# Minibinder variants against Escherichia coli dihydrofolate reductase type 2

The target is dihydrofolate reductase type 2 from Escherichia coli.

Target sequence: MDQHNNGVSTLVAGQFALPSHATFGLGDRVRKKSGAAWQGQVVGWYCTKLTPEGYAVESESHPGSVQIYPVAALERVA

Starting binder: LKPEVRIEKGEWIVEVIDDFIHIYNKKSGKWITLILKPSYVLQDFDEKDGFIDLYFFDTKDKEYELKRIKLYLN

All structures and binding effects here are computed predictions, not measurements.

## 1. I17L+H22E+K70W

With I17L+H22E+K70W, predicted binding is weaker than for the starting design, which remains the reference. In the starting binder, His22 on strand 3 rests against target Phe16, Lys70 on strand 7 contacts target Val66 and Gln67, and Ile17 has no stable partner. The candidate cannot be placed reliably on the target, so its contacts offer no explanation.

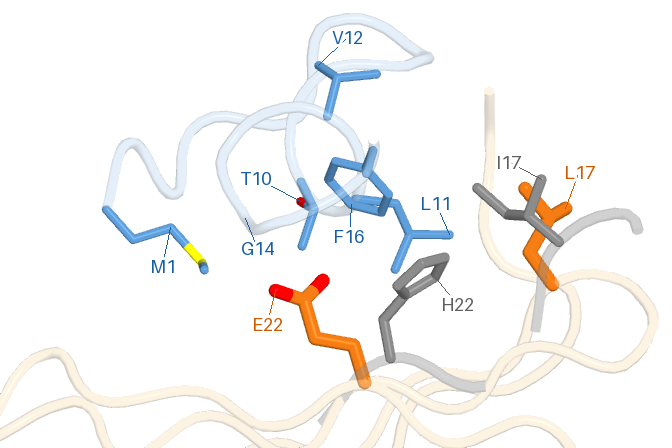
H22E and I17L near target Leu11, Val12 and Phe16, with old side chains gray, new ones orange and target residues blue. Dashes in these pictures mark polar contacts in a single prediction; only those that persist from model to model count as bonds in the text.

## 2. K30M+K70N

K30M+K70N is predicted to strengthen binding greatly and becomes the reference. On binder strand 4, Met30 lies against target Thr48, as the lysine does. Binder Asn70 keeps the backbone hydrogen bond to target Val66 but gives up packing against Gln67. Binder Trp31 gains a backbone bond to target Cys47, and binder Asn74 meets target Tyr69. Removing two positive charges may let the strands pair more fully, though neither replacement is tested alone.

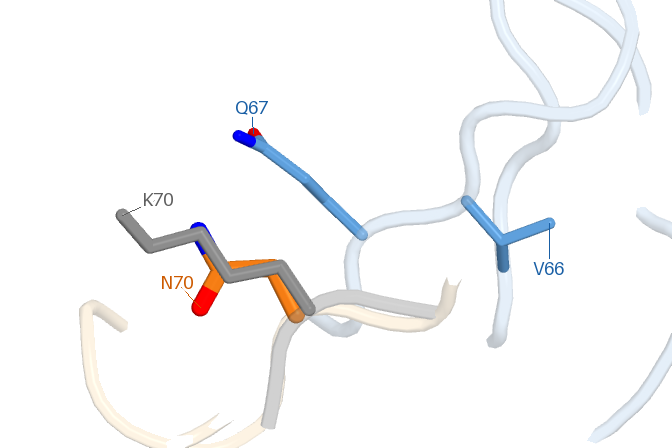
K70N beside target Val66 and Gln67.

## 3. Y24F+T33V+I35K

Y24F+T33V+I35K is expected to enhance affinity slightly and is carried forward. Binder Phe24 picks up target Leu11. On strand 4, Val33 keeps its packing and backbone bond with target Trp45 and adds target Phe16; a methyl in place of a hydroxyl plausibly suits these aromatic neighbors. Binder Lys35 still touches target Leu26 and bonds to the Val43 backbone, but loses packing against that valine, perhaps offsetting some of the gain.

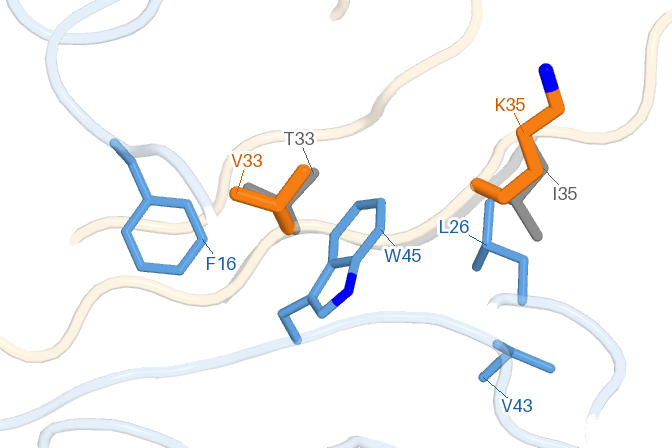
T33V and I35K with target Phe16, Leu26, Val43 and Trp45.

## 4. F20Y+W31N+R68L

F20Y+W31N+R68L is predicted to impair binding and is dropped. Binder Trp31 covers target Leu11, Val12 and Phe16, whereas the small, polar Asn31 reaches only Phe16, though its backbone bond survives. Binder Tyr20 still meets target Trp45, and binder Leu68 retains backbone bonds to target Gly64 and Val66. Lost nonpolar contact at position 31 is a plausible cause, but it is not isolated.

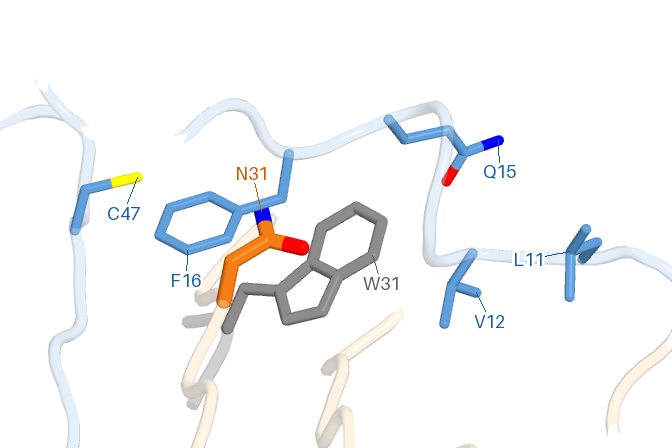
W31N among target Leu11, Val12, Phe16 and Cys47.

## 5. E4P+D18G+L73P

Predicted binding is stronger with E4P+D18G+L73P, which becomes the reference. All three replacements lie in binder loops, and only position 73 steadily touches the target: leucine rests on target Tyr69 and Pro70, proline on Gln67 and Tyr69. Proline restricts the backbone and glycine permits tight turns, so the benefit may come from loop shape as well as the shifted contact.

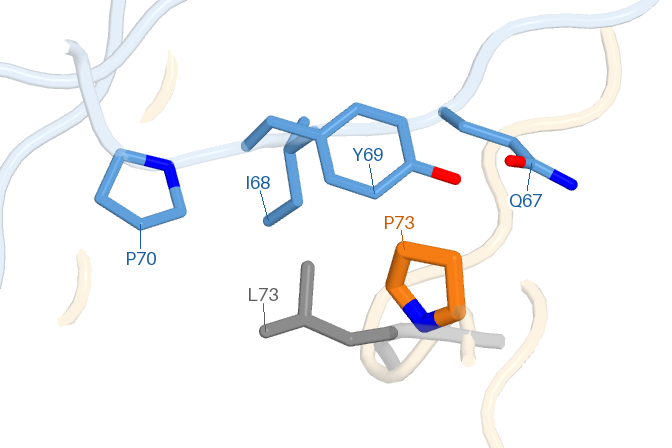
L73P beside target Gln67, Tyr69 and Pro70.

## 6. P73R+N74W

P73R+N74W is expected to reduce affinity and is not kept. At the binder's C-terminus, Arg73 holds on to target Tyr69 but loses Gln67. Binder Trp74 forfeits a backbone hydrogen bond to target Lys32 and only grazes target Ala36. Together, the larger side chains appear to seat this end less well.

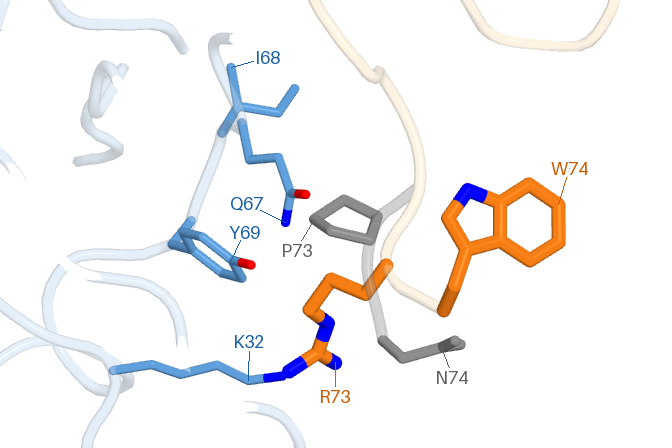
P73R and N74W with target Lys32, Gln67 and Tyr69.

## 7. E15W+V33Q+P73M

E15W+V33Q+P73M is predicted to be harmful, so the reference stands. Binder Trp15 just brushes target Gly14. Binder Gln33 keeps the valine's contacts and adds a hydrogen bond to the target Phe16 backbone, while binder Met73 trades target Gln67 for Pro70. Placing an amide among aromatic rings, or losing proline's rigidity, may cost more than the new bond returns.

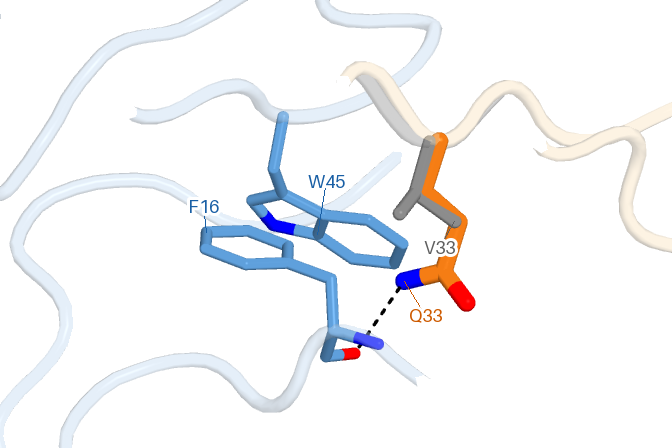
V33Q next to target Phe16 and Trp45.

## 8. E8S+L66T+I69M

E8S+L66T+I69M leaves predicted binding about the same and is not adopted. On binder strand 7, Met69 retains target Val66 and also reaches Ile68, but elsewhere binder Val33 loses its packing against target Trp45. Binder positions 8 and 66 have little or no target contact before or after, which may explain their tolerance.

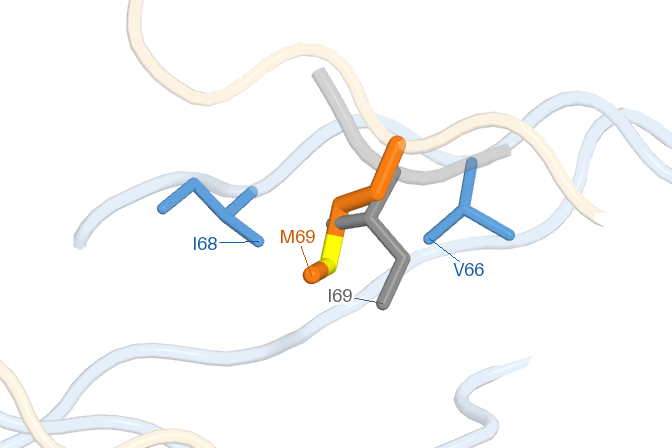
I69M with target Val66 and Ile68.

## 9. R6K+F20M+R68K

R6K+F20M+R68K is predicted to be harmless, without displacing the reference. Binder Met20 takes over the phenylalanine's nonpolar contact with target Trp45. Binder Lys68 preserves both the charge and the backbone bonds to target Gly64 and Val66, and position 6 still lacks a stable partner. Similar chemistry seems to fill the same roles.

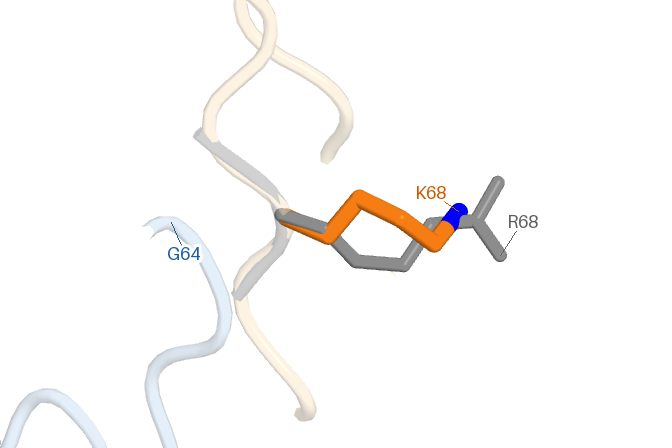
R68K near target Gly64.

## 10. W31I+Y64F+K67M

Expected affinity hardly changes with W31I+Y64F+K67M, and the reference stays. Binder Ile31 packs against target Leu11 and Cys47 instead of Phe16, keeping its backbone bond. Binder Met67 exchanges a salt bridge with target Glu58 for contact with target Val66, suggesting that the charge pair is replaceable. Binder position 64 remains off the interface.

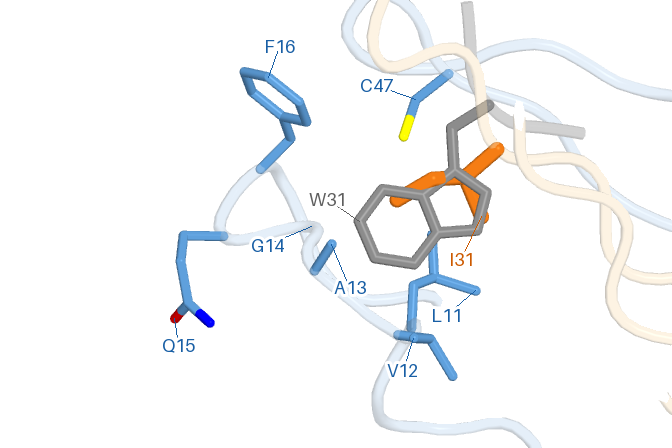
W31I near target Leu11, Phe16 and Cys47.

## 11. E15I+W31I+K35I

E15I+W31I+K35I is predicted to be neutral and is not carried forward. Binder Ile31 leaves target Phe16 for Val8 and Cys47, while binder Ile15 finds no lasting contact. Restoring binder Ile35 recovers packing against target Val43 with no net benefit, so either lysine's aliphatic stem or isoleucine appears adequate beside target Leu26.

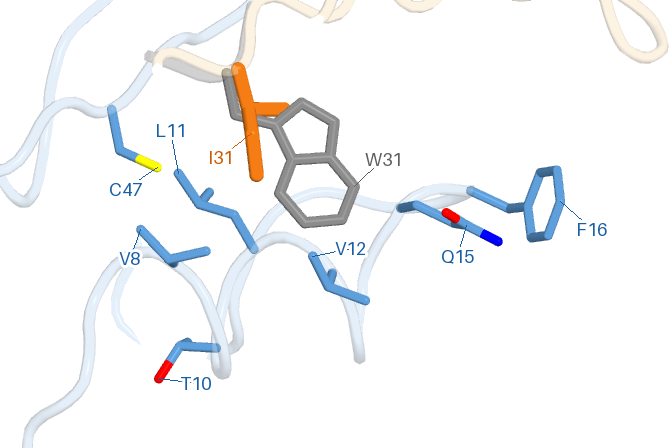
W31I with target Val8, Phe16 and Cys47.

## 12. W31L+V33W

W31L+V33W is predicted to weaken binding and is set aside. Binder Leu31 contacts target Val12, Phe16 and Cys47. Binder Trp33 stays on target Trp45 but swaps Phe16 for Val8 and Leu18. Both backbone bonds persist. Because the similar isoleucine is tolerated at 31, excess bulk at 33 is the likelier cause, though leucine may contribute.

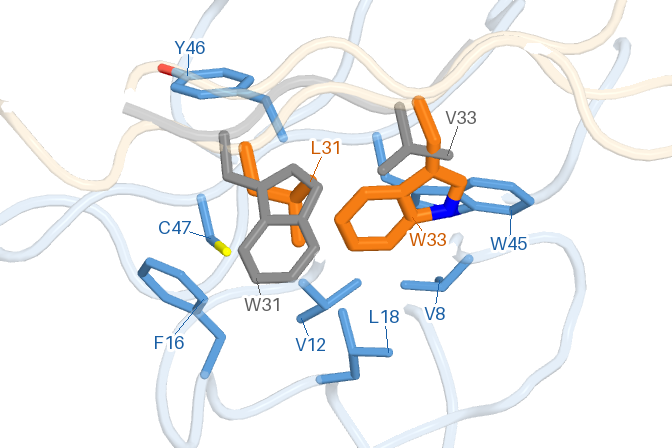
W31L and V33W amid target Phe16, Leu18, Trp45 and Cys47.

## 13. W31I+N74Q

With W31I+N74Q, predicted binding roughly matches the reference, which is retained. Binder Ile31 lies against target Val8, Leu11 and Cys47. Binder Gln74 loses the bond to target Lys32 and only skims Tyr69, and binder Val33 loses packing with target Trp45. The new nonpolar contacts may balance these losses.

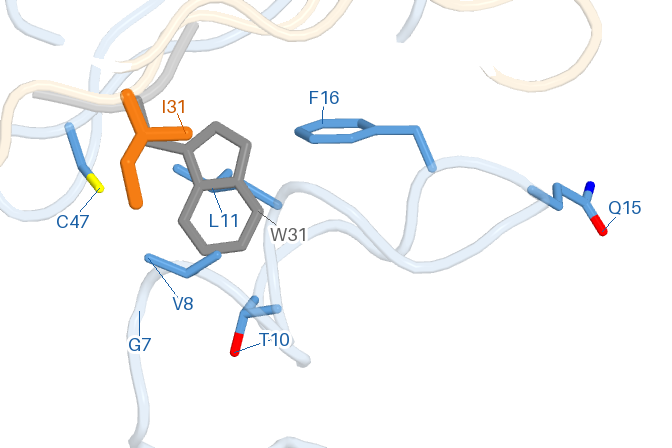
W31I beside target Val8, Leu11 and Cys47.

## 14. F20M+N74Q

F20M+N74Q is expected to leave affinity much as it is, and the reference holds. On binder strand 3, Met20 again substitutes for phenylalanine against target Trp45. Here binder Gln74 keeps the backbone bond to target Lys32. Candidates with glutamine fare alike with or without that bond, hinting that it matters little.

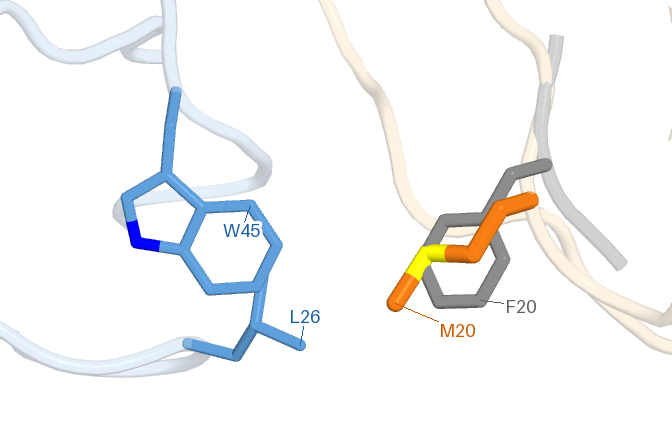
F20M near target Leu26 and Trp45.

## 15. W31G+P73Q

Predicted binding is weaker with W31G+P73Q, so neither replacement is kept. Binder Gly31 maintains the backbone bond to target Cys47 but has no side chain to cover Phe16. Binder Gln73 hydrogen-bonds to target Gln67 instead of packing against it and Tyr69, and binder Asn74 loses its bond to target Lys32. Reduced packing or added flexibility at either site could be responsible.

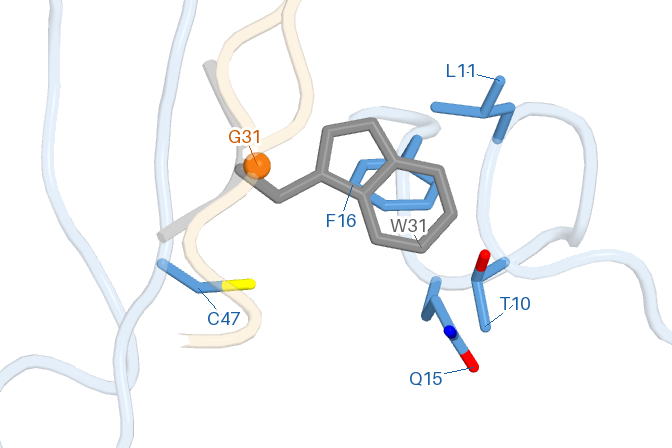
W31G with target Leu11, Phe16 and Cys47.

## The best design overall

Candidate 5 ranks highest, with far stronger predicted binding than the start. It carries E4P+D18G+Y24F+K30M+T33V+I35K+K70N+L73P.

Final binder: LKPPVRIEKGEWIVEVIGDFIHIFNKKSGMWIVLKLKPSYVLQDFDEKDGFIDLYFFDTKDKEYELKRINLYPN

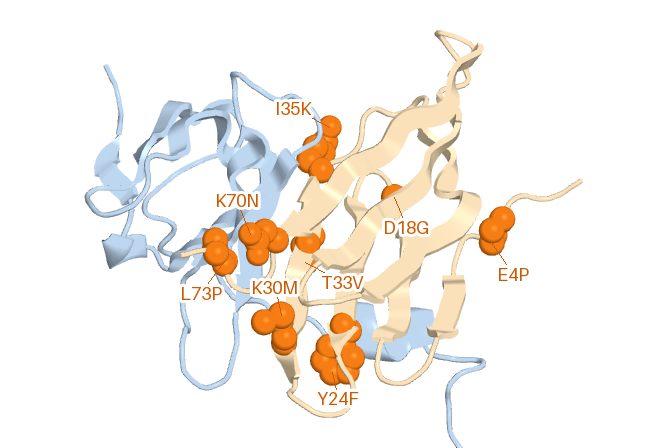
The final complex, with the target pale blue, the binder pale orange and side chains that differ from the start as orange spheres.

## What this target wants from a binder

The predictions favor two binder strands paired with the target's backbone: positions 31, 33 and 35 bond to target Cys47, Trp45 and Val43, and positions 68 and 70 to the stretch from target Gly64 to Val66. Nonpolar side chains accompany this pairing, with binder Ile32, Leu34 and Ile69 on target Tyr46, Val43 and Val66, respectively.

Side-chain preferences are inferred from combined replacements. On the binder, the predictions favor uncharged Met30 and Asn70 together, tryptophan or isoleucine at 31, and a compact valine at 33. They also favor phenylalanine or methionine at 20, facing target Trp45, and proline at 73, facing target Gln67 and Tyr69. Binder position 35 accepts lysine or isoleucine, and 67 lysine or methionine.

The weaker predictions suggest avoiding small or polar residues at 31, glutamine or tryptophan at 33, and long, flexible replacements for Pro73. Glu22, Trp70 and Trp74 in the binder also warrant caution, although each appears in just one combination.